# Fitting an antibody to human tRNA (adenine(37)-N6)-methyltransferase

How can an antibody cover a surface where arginines and lysines crowd beside nonpolar and aromatic side chains? Charged groups need partners to replace the water they lose on burial, while nonpolar ones need a close fit. That is the problem posed by this site on the TsaA-like domain of human tRNA (adenine(37)-N6)-methyltransferase.

Target sequence: TEPVGYLESCFSAKNGTPRQPSICSYSRACLRIRKRIFNNPEHSLMGLEQFSHVWILFVFHKNGHLSCKAKVQPPRLNGAKTGVFSTRSPHRPNAIGLTLAKLEKVEGGAIYLSGIDMIHGTPVLDIKPYIAEYDSPQN

Starting antibody Fv: VH: QVQLQESGAGLVKPSETLSLTCGVAGGSIDNASLSWIRQPPGKGLEWIGEIEFYEFTNYNPSLKSRVTISVDTSKSQFSLKLSSVTAADTAVYYCARGDLSRFVEAPLDYWGQGTLVTVSS VL: DIQMTQSPSILSASVGDRVTITCRASQSVSDVLAWYQQKPGKAPTLVIYDATKLYSGVPSRFSGTESGTEFTLTISSLQPDDFATYYCQQYLNPPFTFGQGTKLEIK

Every structure and outcome here is computed, and none is measured. HC and LC mark the antibody's heavy and light chains, numbered sequentially along each, and unprefixed residues belong to the target. Each variant is compared with the template, the best design so far, and its replacements carry forward only if it ranks higher.

## The heavy-chain loops and their neighbors

What does HC Y54->G do to CDR-H2, where the tyrosine rests on V59 and hydrogen-bonds to the N94 backbone?

Prediction: The variant ranks far lower, with no reliable pose. The starting loop may need the ring's contacts, or may become too flexible with glycine.

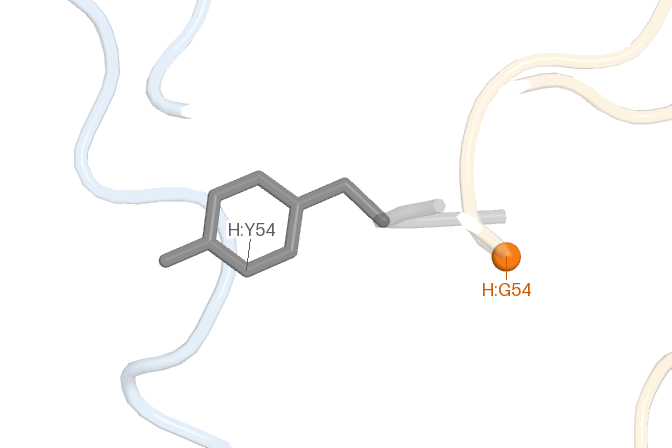
HC Y54->G, with the old binder laid onto the new pose, old side chain gray and new orange; target residues, blue elsewhere, are too distant to draw. The close-ups each come from a single predicted structure, whose polar contacts are dashed; the text goes by what most predictions agree on, which may be fewer bonds.

What about HC Y54->L + HC S101->G + HC V104->D + LC S30->N? Besides that tyrosine, these alter a backbone hydrogen bond to H120, packing against R32 and R34, and a hydrogen bond to K35, respectively.

Prediction: This combination ranks far lower. The antibody cannot be placed confidently, so contacts single out no culprit.

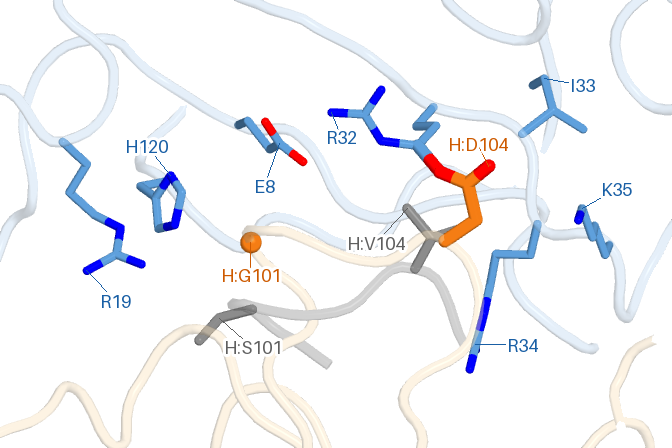
HC V104->D + HC S101->G, with R32, R34 and H120.

How does HC N31->Q + HC E50->W + HC E105->W fare? HC N31 hydrogen-bonds to H61 and the G121 backbone, HC E50 forms a salt bridge with R36, and HC E105 hydrogen-bonds to the K35 backbone.

Prediction: It ranks far lower and lacks a dependable pose. Trading acids for bulky rings plausibly suits the basic loop poorly.

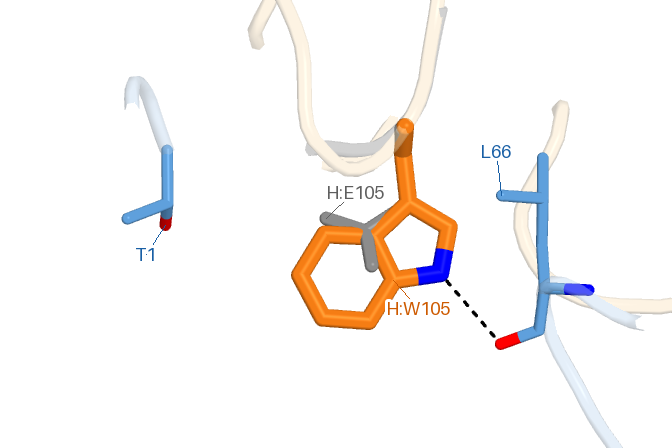
HC E105->W near T1 and L66, with the old binder laid onto the new pose.

Where does HC N31->I + HC V104->P + LC S30->N + LC F96->Y land? The old heavy-chain residues meet H61, G121, R32 and R34, while the light-chain pair meets K35 and R36.

Prediction: Lower than the template, with a pose too uncertain to explain why.

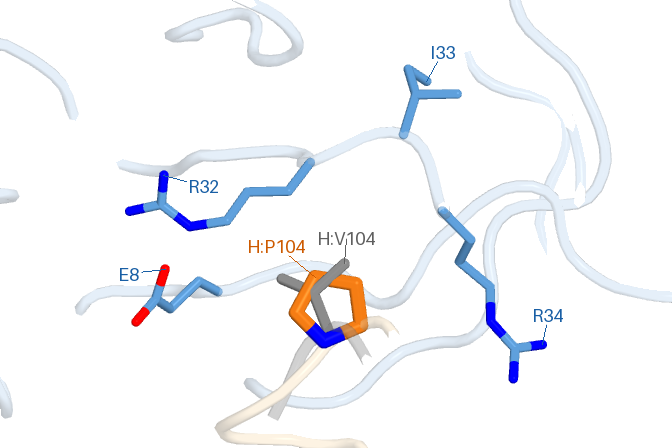
HC V104->P beside E8, R32, I33 and R34.

What follows from HC N31->L + HC F53->P + HC V104->P + HC E105->D? In order, the originals contact H61 and G121; H61; R32 and R34; and K35.

Prediction: The variant ranks higher and becomes the template. HC L31 lies against H120 and G121, and HC P53 against Y6. HC P104 keeps valine's packing and adds a backbone hydrogen bond to R34, while HC D105 bonds to the backbones of K35 and R36. A stiffer CDR-H3 with a shorter acid may fit the basic loop better, but no replacement earns individual credit; the same HC P104 appears in the preceding loss.

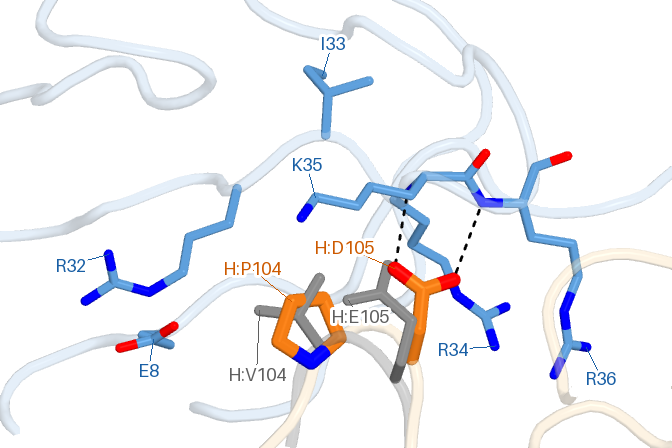
HC E105->D + HC V104->P along R32 through R36.

## Around the basic loop

What is the effect of HC E50->I + HC F56->R + HC R102->Q + LC D31->F? HC E50 and LC D31 pair with R36 and K35, HC F56 covers T1, E2 and P3, and HC R102 has no steady partner.

Prediction: It ranks lower. Both salt bridges disappear, as does the one between HC D30 and K62. HC R56 pairs with E2 but sits near R34 and R36, so poorer charge matching is a likely cause.

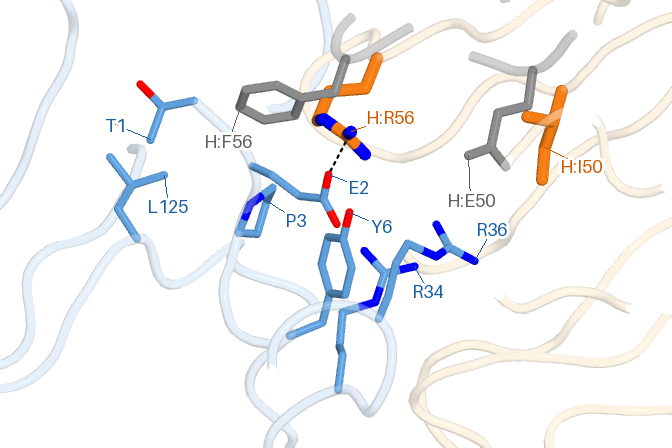
HC F56->R + HC E50->I, with E2, P3, R34 and R36.

How about HC F56->H + HC L100->V + LC F96->D, at positions touching T1 through P3, Y6 and R36, respectively?

Prediction: The ranking holds about level. HC H56 keeps only E2, HC V100 still meets Y6, and LC D96 forms a salt bridge with R36. Gains and losses may cancel.

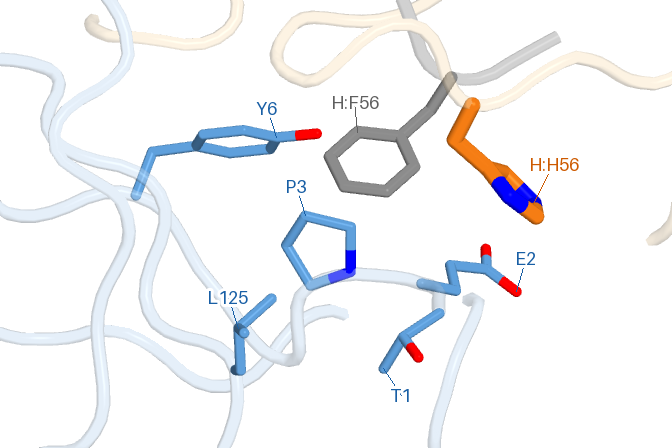
HC F56->H beside T1, E2 and P3.

Does HC R102->K matter, at a CDR-H3 position without lasting target contact?

Prediction: It ranks about the same. Some contacts shift elsewhere, but lysine keeps the charge and likewise finds no partner, which probably explains the tie.

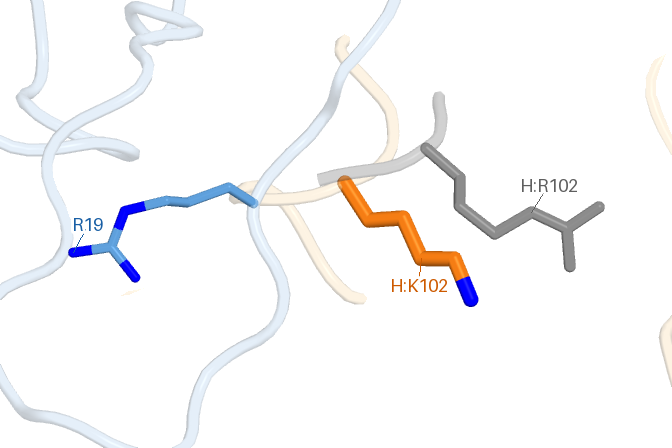
HC R102->K near R19.

What comes of HC P53->N + HC P104->V + LC S30->N + LC F96->L? HC P53 rests on Y6, HC P104 on R32 and R34, and LC F96 on R36; LC S30 grazes K35 and N39.

Prediction: This one ranks slightly lower. HC N53 moves to P123, LC L96 mostly releases R36, and LC N30 gains hydrogen bonds to N39. HC V104 retains proline's contacts, so the backbone bond to R34 does not require proline. Lost rigidity may contribute to the dip.

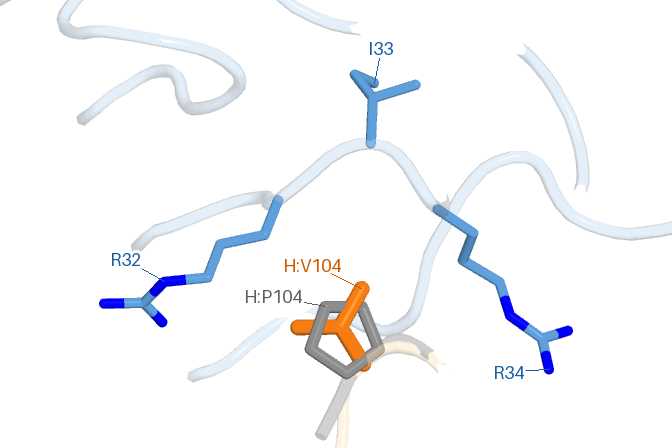
HC P104->V against R32, I33 and R34.

What does HC D99->W change, given that this CDR-H3 aspartate has no regular target partner?

Prediction: The rank hardly moves. Tryptophan also stays unengaged, suggesting a peripheral position despite contact shifts elsewhere.

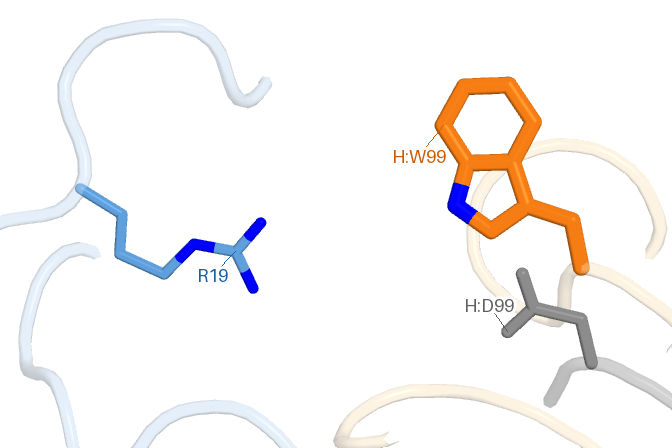
HC D99->W near R19.

## CDR-H2, the strands and nearby contacts

How does HC P53->G play out, removing the ring that sits on Y6?

Prediction: It ranks higher and is the new template. Glycine only brushes Y6, H61 and P123, but HC F56 trades E2 for P123 and L125, and HC Y54 trades V59 for K62. Backbone freedom may let these neighbors settle better.

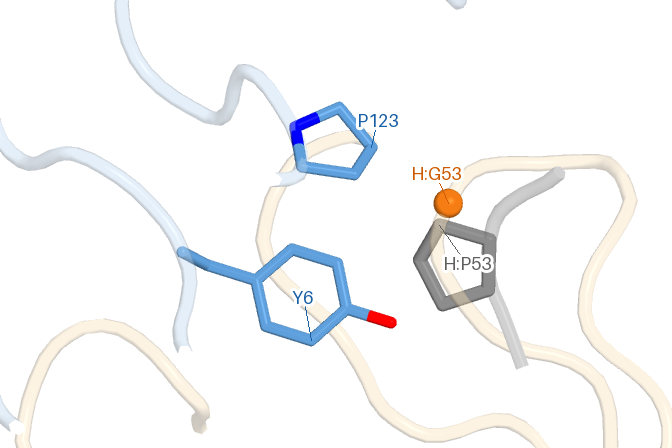
HC P53->G with Y6 and P123.

What happens with LC F96->L alone, where the CDR-L3 ring leans on R36?

Prediction: Roughly a tie. Leucine scarcely reaches R36, suggesting that this packing contributes little.

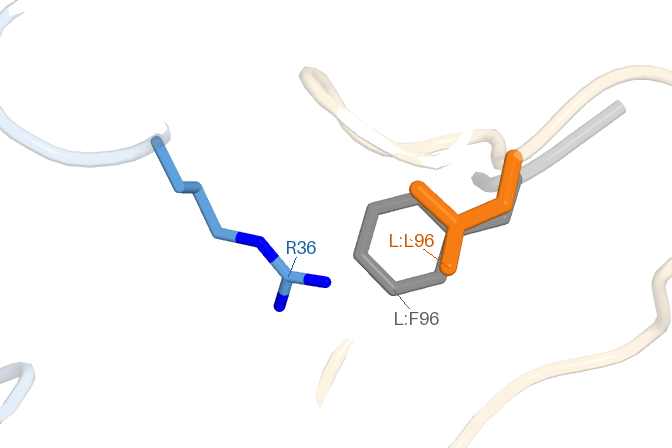
LC F96->L beside R36.

And HC E55->Y, replacing a glutamate that just skims V59 and H61?

Prediction: The variant ranks about level. Tyrosine hydrogen-bonds to the T1 backbone and covers P3, V59, P123 and L125. However, HC F56 loses P123 and L125, so one ring may simply take over from another.

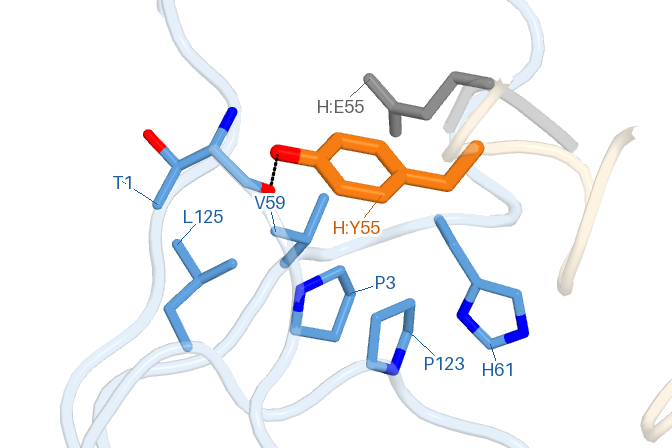
HC E55->Y among T1, P3, V59, P123 and L125.

Where does HC L31->K + HC E50->Y + HC S101->R rank? The leucine lies on Y6, H120 and G121, the glutamate pairs with R36, and the serine grazes E8.

Prediction: Far lower, without a trustworthy pose. Adding positive charges while removing an acid probably disfavors this basic site.

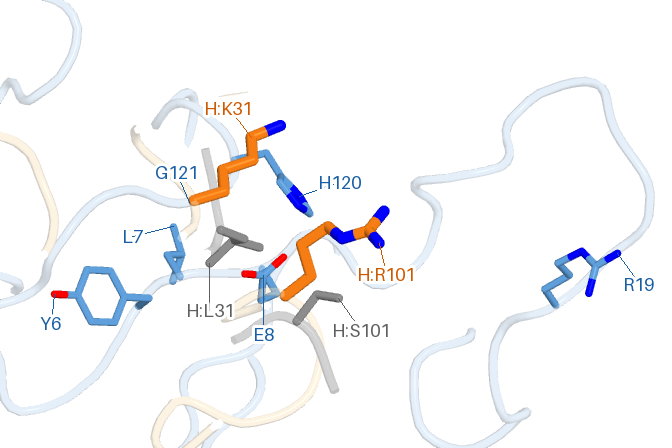
HC L31->K + HC S101->R, with Y6, E8, R19 and H120.

What results from HC G53->P + HC Y54->G + HC L108->F? HC G53 lightly touches Y6, H61 and P123, HC Y54 rests on H61 and K62, and HC L108 in CDR-H3 has no steady contact.

Prediction: The trio ranks higher and becomes the template. HC P53 regains Y6, HC G54 only brushes H61, and HC F108 stays unengaged. HC F56 adds T1 and E2, while LC F96 loosens from R36. A reshaped CDR-H2 may be responsible, though an indirect effect of HC F108 remains possible.

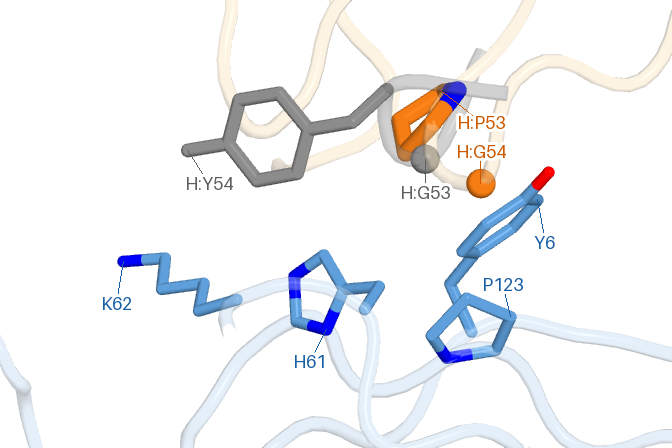
HC G53->P + HC Y54->G near Y6, H61, K62 and P123.

What if HC G54->Y restores the ring where glycine now skims H61?

Prediction: It ranks lower. Tyrosine returns to V59, but HC F56 loses L125, HC L31 loses H120, and HC E52 approaches the like-charged E2. This isolates a preference for glycine here, opposite to that in the starting design. The surrounding residues apparently decide whether the ring fits.

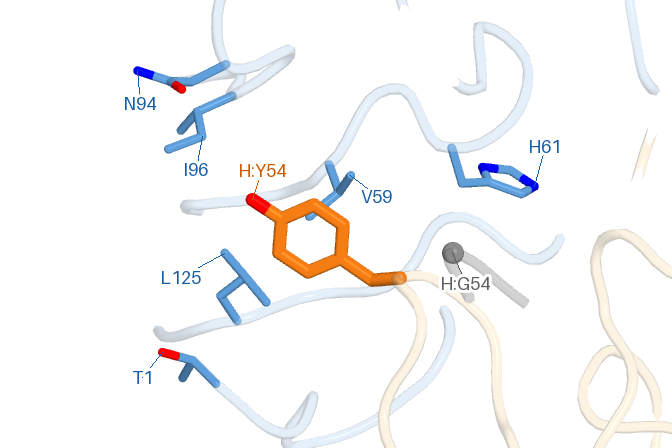
HC G54->Y with V59, H61, N94 and L125.

## CDR-L3 and the target's arginines

How does LC P94->Q fare, where proline makes only glancing contact with R36?

Prediction: Its rank is essentially unchanged. Glutamine merely grazes E2 and R36, consistent with a position on the rim.

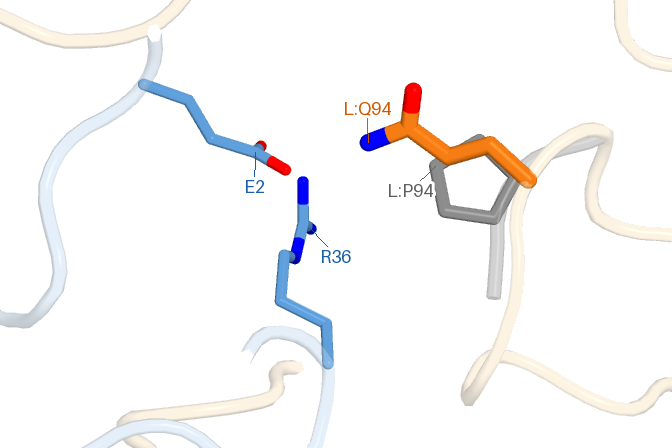
LC P94->Q near E2 and R36.

What about LC F96->K, now that the ring only brushes R36?

Prediction: It ranks about the same. Lysine puts positive charge near R36, and HC E52 loses its salt bridge there. New hydrogen bonds from LC S30 to N39 and from the LC L92 backbone to R36 may compensate.

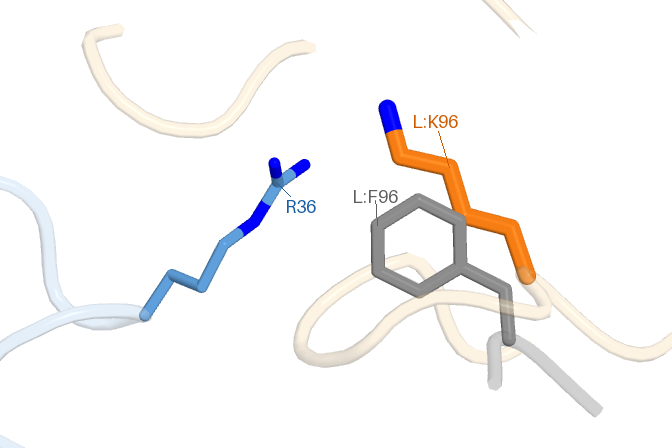
LC F96->K beside R36.

What does HC E50->Y + HC P53->W + HC P104->E bring? The old residues pair with R36, rest on Y6, and hold R32 and R34, respectively.

Prediction: The variant ranks about even. HC Y50 hydrogen-bonds to E2 and R36, HC W53 engages Y6, H61 and G121, and HC E104 adds salt bridges with R19 and R32. Packing lost at K62, H120 and E2 may offset these gains.

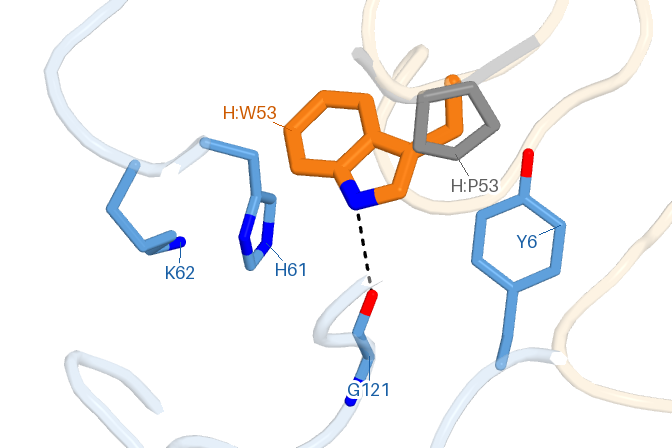
HC P53->W among Y6, H61, K62 and G121.

## The whole interface

The best design carries HC N31->L + HC F53->P + HC Y54->G + HC V104->P + HC E105->D + HC L108->F. It ranks far higher than the start, and its predicted interface is moderately confident.

Final sequence: VH: QVQLQESGAGLVKPSETLSLTCGVAGGSIDLASLSWIRQPPGKGLEWIGEIEPGEFTNYNPSLKSRVTISVDTSKSQFSLKLSSVTAADTAVYYCARGDLSRFPDAPFDYWGQGTLVTVSS VL: DIQMTQSPSILSASVGDRVTITCRASQSVSDVLAWYQQKPGKAPTLVIYDATKLYSGVPSRFSGTESGTEFTLTISSLQPDDFATYYCQQYLNPPFTFGQGTKLEIK

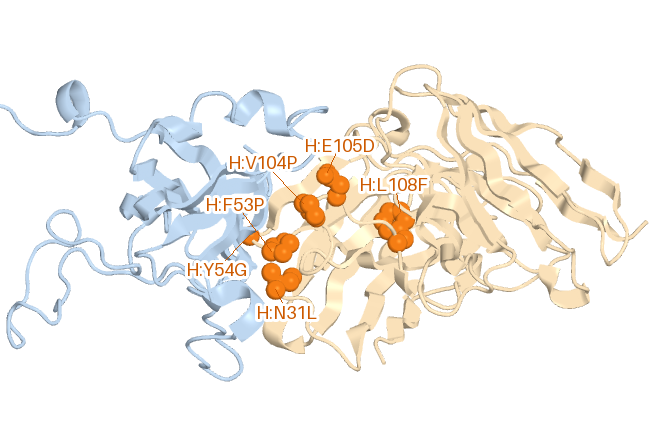
The final complex, target pale blue and antibody pale orange, with side chains that differ from the start as orange spheres.

The predictions favor acids facing the target's basic residues: HC E50 at R36, HC E52 at R34 and R36, HC D30 at K62, and LC D31 at K35. HC D105 holds the backbone of K35 and R36. Nonpolar side chains supply the packing, with HC L31 on H120 and G121, HC P53 and HC L100 on Y6, HC F56 across T1 through P3 and L125, HC P104 on R32 and R34, and LC V32 and LC L92 on K35. Most of these roles rest on modelled contacts and combined replacements.

In CDR-H2, the predictions favor a glycine at HC 53 or HC 54, chosen together with its neighbors, since the same replacement can help one template and harm another. HC 99, HC 102, LC 94 and LC 96 tolerate their single replacements without gain. Combinations that strip acids from the basic loop's partners while adding positive charge or several bulky rings are best avoided, and extra contacts offer little predicted benefit when they displace existing ones.